# Mutations in a minibinder designed against Kocuria ClpS

The target is the ATP-dependent Clp protease adapter protein ClpS from Kocuria.

Target sequence: MSSAPAESPVLEREEQAVTAMNVPWNVVVWDDPVNLMSYVVYVFRAHFGYSDAKARKLMLEVHNRGRSIVFTGTLEEAETHVSSLHGYGLWATYEKAGEH

Starting binder sequence: MKLSKEELKKLTKEELSKEIEELLKSGDYEKAVEFAIRVHAQHMGQSKKLAKAFIERYKAAAEKRSEEGAKKIVKKLARPVKSAISQREEREKQ

The predicted pose of the binder on its target:
């Protein structure tokens, strides 16, 4: 009988978009005159699972702008990420998104 | 100078800037590195082990550089520390 597709990828995208809009905390990595640029790329890939292209883009933002927002999520997620990034030896802080 | 844990946690942004400027004027770049990292650790909850490792690494980096290079290291370290203090001060105003 019916083999109609029951699942829709559109619904999954909408749920992800709503979740992203409700995420208020940024994790910021700051320029570090000691760590090599290739090490920073490695950390972004290893910790966040980012693609090489995304990790390099973020590293260049850190280098060229002095800082970059590398993750946005809940306060608890941001605290956890900052602690992990400190363990890798990077300068990281968290701050509320869209606020001062 | 060595501040208590509580004193480091309550340090204002203005007090941080003043102490760093004084240390830079006196050429005490290694002390400025240690101070900035200890303040950062208290505000971000960094472990003592990690803070000590950061201090050792950045002091060594400052020792290897010219006066201008060491000053640049201190100034770069101060930025995230000032950010952390500003966010604590903002929360305390609420």
């Amino acid at each position: 009988m019916s083999s109609a597709p029951a699942e829709s990828p559109v619904l999954e995208r909408e749920e992800q978009a709503v979740t992203a809009m409700n995420v208020p905390w940024n994790v910021v990595v700051w320029d570090d005159p000691v760590n090599l640029m290739s090490y920073v790329v490695y950390v972004f890939r290893a910790h966040f699972g980012y693609s090489d292209a995304k990790a390099r883009k973020l590293m260049l933002e850190v280098h060229n702008r002095g800082r970059s927002i590398v993750f946005t999520g809940t306060l608890e997620e941001a605290e956890t990420h900052v602690s992990s990034l400190h363990g890798y030896g990077l300068w990281a802080t968290y701050e509320k998104a869209g606020e001062h | 100078m060595k501040l208590s844990k509580e004193e480091l946690k309550k340090l204002t942004k203005e007090e941080l800037s003043k102490e760093i400027e004084e240390l830079l004027k006196s050429g005490d770049y290694e002390k400025a590195v240690e101070f900035a990292i200890r303040v950062h650790a208290q505000h971000m909850g960094q472990s003592k082990k990690l803070a000590k490792a950061f201090i050792e690494r950045y002091k060594a980096a400052a020792e290897k550089r010219s006066e201008e290079g060491a000053k640049k290291i201190v100034k770069k370290l101060a930025r995230p520390v000032k950010s952390a203090i500003s966010q604590r001060e903002e929360r305390e105003k609420q």

All structures and mutation effects described here are computed predictions, not measurements.

## 1. Position 40

H to Q at position 40 of the binder is predicted to be damaging. The histidine lies against target H86 and W91 and hydrogen-bonds to the A92 backbone. Glutamine yields no reliable complex, perhaps because its flexible amide covers those rings poorly. The starting design remains the incumbent.

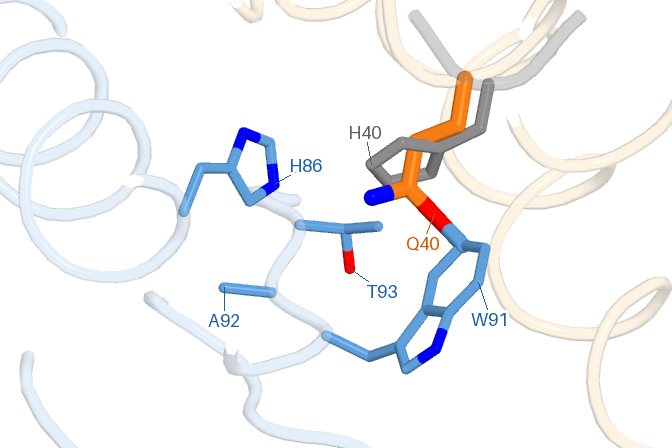
H to Q at position 40, with the old side chain gray, the new one orange, and target H86, W91, A92 and T93 blue. Only one of the repeated predictions is pictured each time, with dashes for its possible hydrogen bonds; the text counts only contacts that most of the models share.

## 2. Positions 61 and 90

A to V at position 61 and E to H at position 90 are predicted to be tolerated together. Valine meets target V34 more fully than alanine, and histidine grazes target E99 where glutamate had no stable partner. Binder R91 and Q94 also reach target W25 and K96, respectively, but the added contacts do not displace the incumbent.

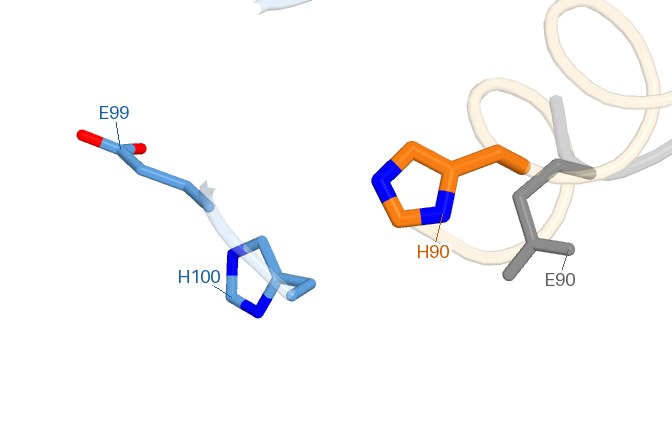
E to H at position 90, near target E99 and H100.

## 3. Position 87

Q to E at position 87 is predicted to be strongly damaging. Glutamine rests against target E95, whereas the glutamate design cannot be placed with confidence. Charge repulsion may contribute, though losing the amide could be enough.

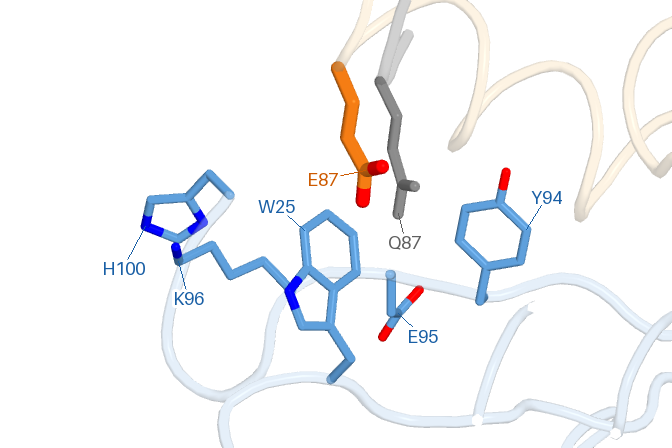
Q to E at position 87, overlaid on the incumbent's pose beside target Y94, E95 and K96.

## 4. Positions 61 and 73

Pairing A to L at position 61 with I to T at position 73 is predicted to be severely damaging. The alanine only brushes target V34, while the isoleucine sits against target P33. No dependable binding mode remains; crowding by leucine or reduced nonpolar contact with P33 could be responsible.

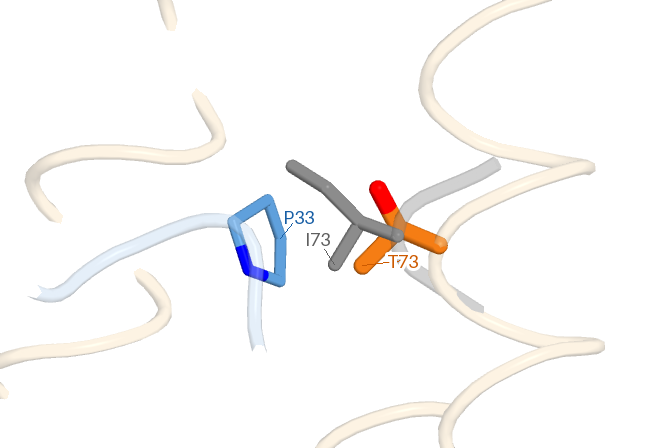
I to T at position 73, beside target P33.

## 5. Positions 57 and 58

For R to L at position 57 with Y to M at position 58, the predicted effect is highly damaging. The arginine touches target V34 and hydrogen-bonds to the G89 backbone; the tyrosine hydrogen-bonds to target D32 and contacts V34 and W91. Neither new side chain can donate those bonds, which may explain why the binder's placement becomes uncertain.

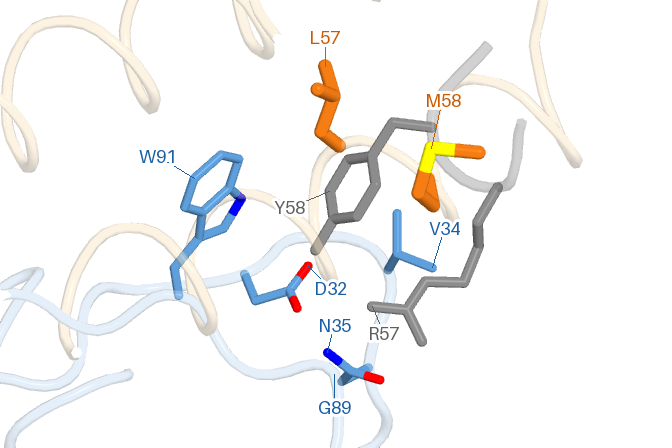
R to L at position 57 and Y to M at position 58, on the incumbent's pose with target D32, V34, G89 and W91.

## 6. Position 40

H to L at position 40 is predicted to be tolerated. Leucine retains contact with target W91 but gives up H86 and the A92 hydrogen bond. The binder shifts, and its M44 and Q46 form hydrogen bonds with target H86, possibly compensating. The incumbent is kept.

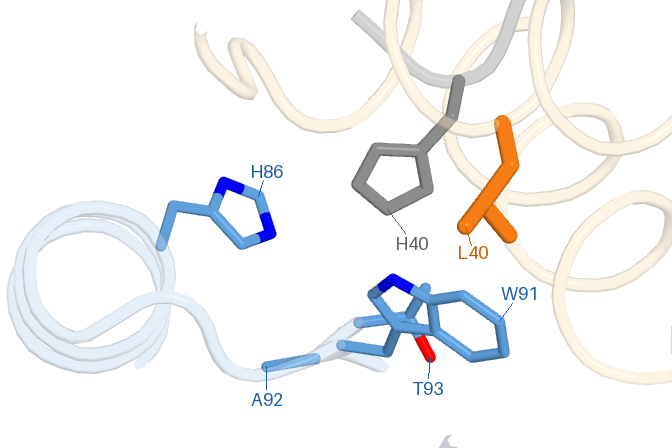
H to L at position 40, with target H86, W91 and A92.

## 7. Positions 54 and 58

Together, F to K at position 54 and Y to N at position 58 are predicted to be strongly damaging. The phenylalanine spans target H86, G89, L90 and W91, and the tyrosine links D32, V34 and W91. Without both rings no convincing complex forms in the model, but this design cannot apportion the loss.

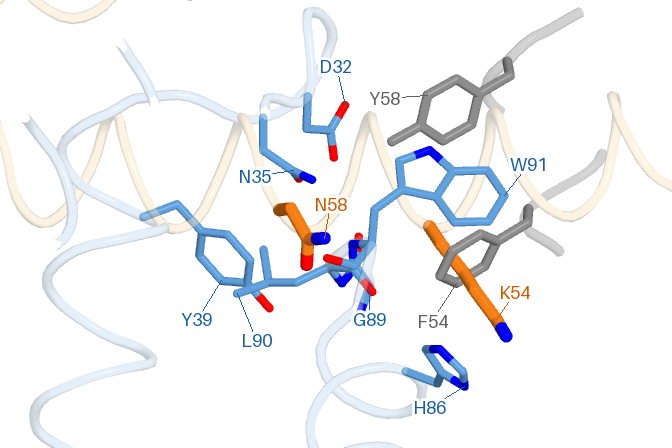
F to K at position 54 and Y to N at position 58, on the incumbent's pose with target D32, H86, G89 and W91.

## 8. Position 79

R to E at position 79 is predicted to be severely damaging. Arginine lies along target W30, and glutamate leaves the complex unresolved. A long cationic side chain probably suits the electron-rich indole better than a short acidic one.

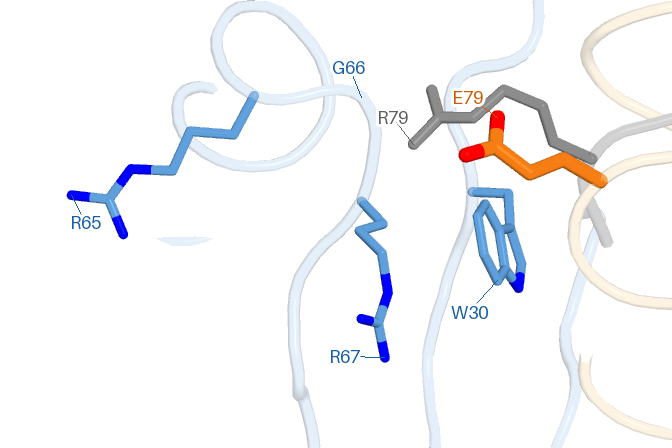
R to E at position 79, overlaid on the incumbent's pose near target W30, R65 and R67.

## 9. Position 87

The mutation Q to S at position 87 is predicted to be highly damaging. As with glutamate, the binder has no reliable placement. Serine is uncharged, so this incumbent seems to depend on glutamine itself, perhaps for its reach to target E95.

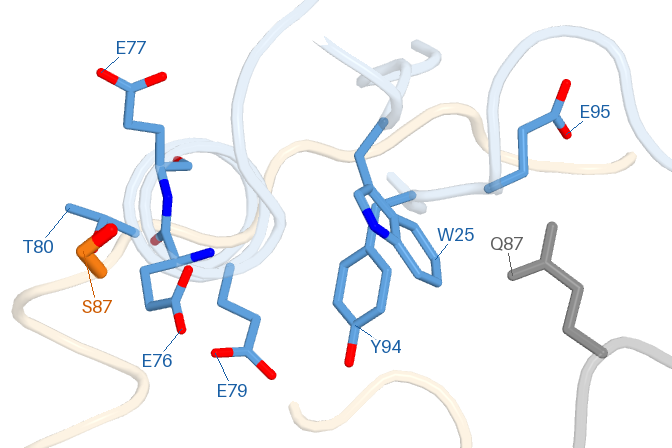
Q to S at position 87, on the incumbent's pose with target W25, Y94 and E95.

## 10. Position 83

S to A at position 83 is predicted to be advantageous, and this design becomes the incumbent. Both residues contact target W30, but alanine is less polar and favors a helix. Those properties may outweigh the lost hydrogen bond between binder R57 and target G89.

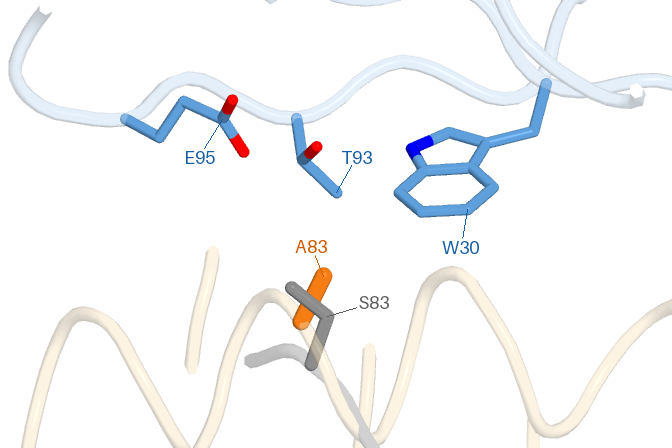
S to A at position 83, with target W30, T93 and E95.

## 11. Positions 40 and 54

Combining H to T at position 40 with F to D at position 54 is predicted to be damaging. The binder shifts, with threonine keeping target W91 but losing H86. Aspartate holds none of phenylalanine's contacts, suggesting that a short acid suits this patch poorly, although neither mutation is tested alone.

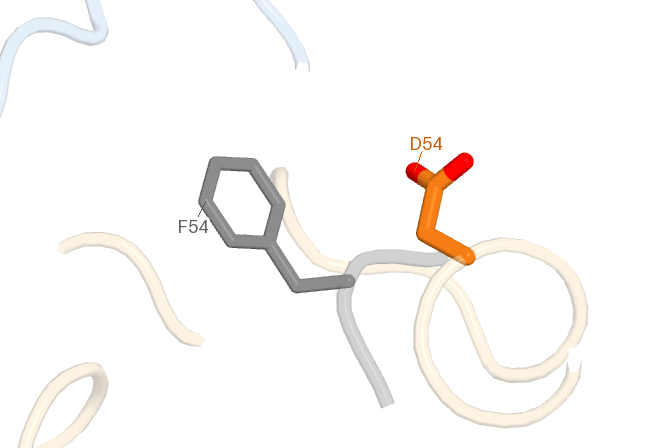
F to D at position 54, with the old binder laid onto the new pose and no target residue close enough to draw.

## 12. Positions 61 and 90

A design carrying A to S at position 61 and E to R at position 90 is predicted to suffer severe damage. The original residues merely skim target V34 and H100, respectively, so their contacts do not explain why a credible complex disappears.

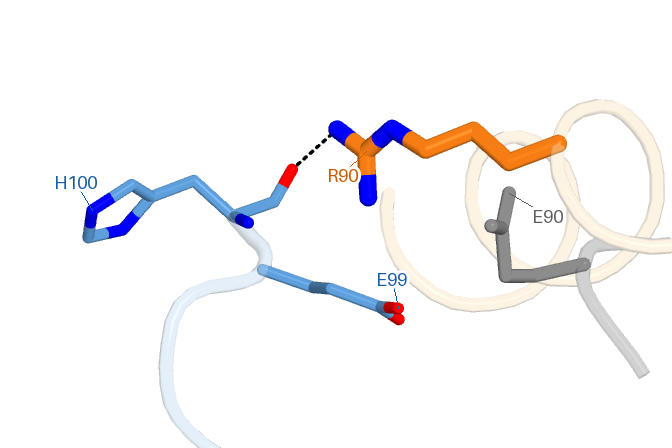
E to R at position 90, near target E99 and H100.

## 13. Position 80

P to I at position 80 is predicted to be strongly advantageous and is carried forward with binder A83. Like proline, isoleucine contacts target W30 and W91. It may fill the space by the rings better while restoring a backbone hydrogen-bond donor to the helix. Further along, binder Q87 gains a hydrogen bond to the target Y94 backbone, and binder E90 meets target W25.

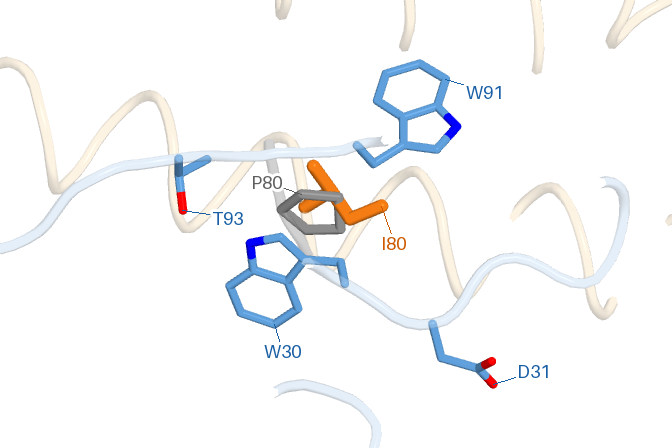
P to I at position 80, with target W30, D31, W91 and T93.

## 14. Positions 40 and 54

H to F at position 40 and F to K at position 54 are jointly predicted to be advantageous, and both enter the incumbent. The new phenylalanine preserves histidine's contacts with target H86 and W91. Lysine loses target H86 but keeps G89 and W91, where its long chain and positive charge may suit the indole. In hindsight, losing binder Y58 is the likelier problem in design 7, though the backgrounds differ.

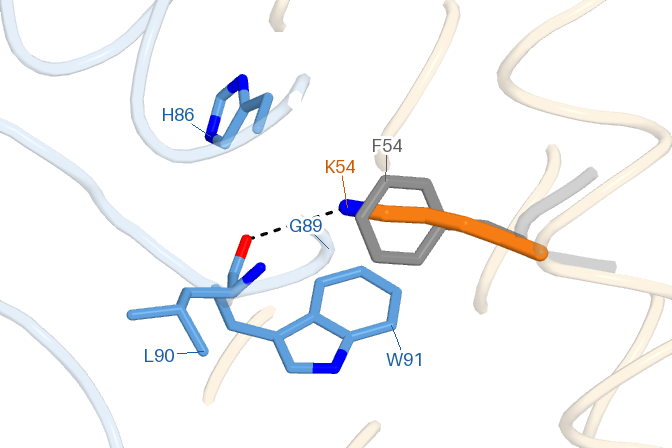
F to K at position 54, with target H86, G89, L90 and W91.

## 15. Position 87

Q to S at position 87 is predicted to be tolerated in this background. Serine loses target T93 but maintains the contact and backbone hydrogen bond with Y94. The contrast with design 9 suggests that the interface now relies less on glutamine. The incumbent stands.

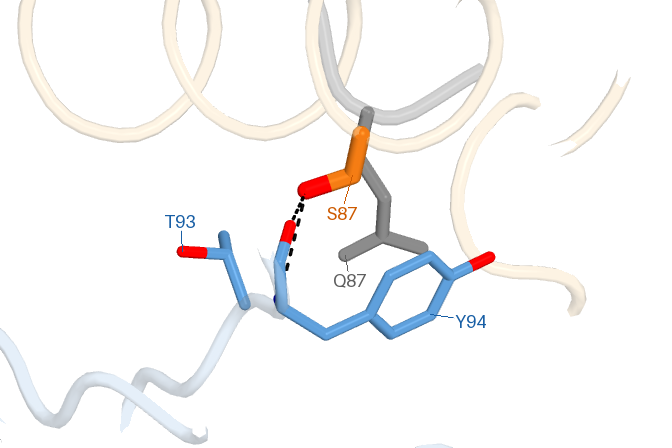
Q to S at position 87, beside target T93 and Y94.

## 16. Position 40

Reverting F to H at position 40 is predicted to be neutral, so phenylalanine stays. Either ring contacts target H86 and W91. This points to binder K54 as the main source of the gain in design 14.

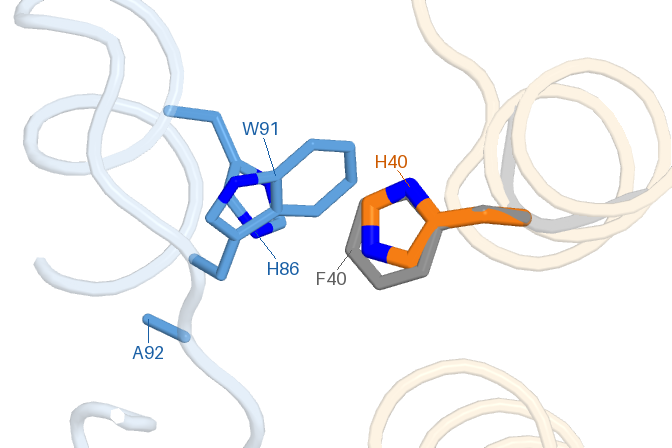
F to H at position 40, with target H86, W91 and A92.

## 17. Position 87

For Q to V at position 87, the predicted effect is damaging. Valine still touches target Y94 but loses T93 and the Y94 backbone hydrogen bond. Glutamine and serine both make that bond in this background, so its absence is a plausible cause.

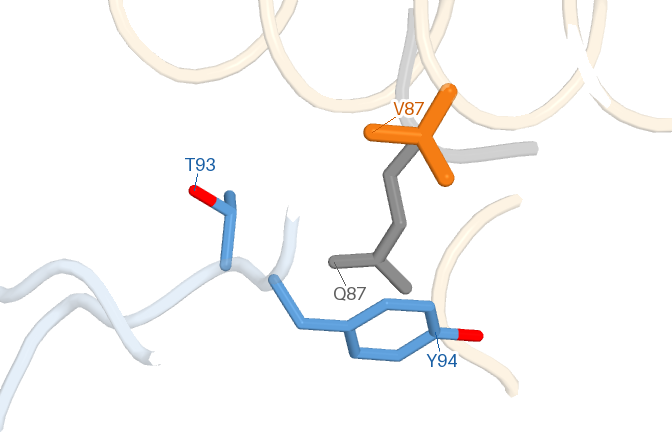
Q to V at position 87, beside target T93 and Y94.

## 18. Positions 43 and 65

H to Q at position 43 with R to L at position 65 is predicted to be tolerated, leaving the incumbent in place. Neither residue at position 43 engages the target consistently. Leucine forfeits arginine's hydrogen bond to the target P33 backbone, which appears dispensable here.

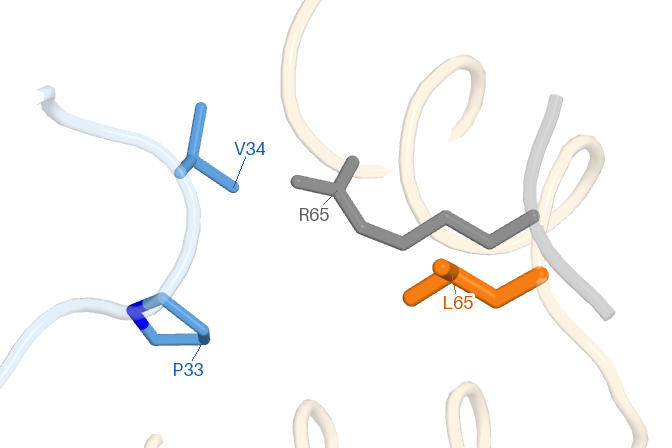
R to L at position 65, near target P33 and V34.

## Final design and target preferences

Design 14 is the best overall, with a large predicted advantage over the start. It carries H to F at position 40, F to K at position 54, P to I at position 80 and S to A at position 83.

Final binder sequence: MKLSKEELKKLTKEELSKEIEELLKSGDYEKAVEFAIRVFAQHMGQSKKLAKAKIERYKAAAEKRSEEGAKKIVKKLARIVKAAISQREEREKQ

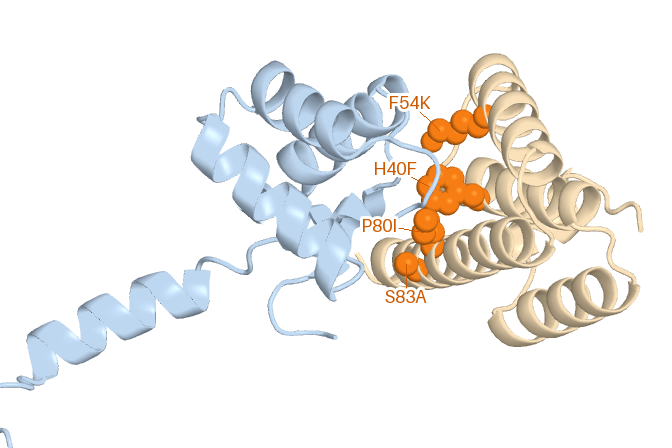
The final complex, with the target pale blue, the binder pale orange and side chains that differ from the start as orange spheres.

The predictions favor a binder that covers target W30 and W91. At W30, this means a bulky aliphatic residue at binder position 80, a small nonpolar one at 83 and arginine at 79. Around W91, it means lysine at binder position 54, phenylalanine or histidine at 40, and probably tyrosine at 58, which also bonds to target D32. Binder I73 supplies nonpolar contact with target P33, although it is only tested in a paired mutation. Binder position 87 favors an uncharged polar side chain that can bond to the target Y94 backbone, with glutamine the safest across backgrounds.

The predictions disfavor glutamate at binder positions 79 and 87, valine at 87, glutamine at 40 and proline at 80. Paired mutations also caution against aspartate at 54, replacing the tyrosine at 58, and combining serine at 61 with arginine at 90.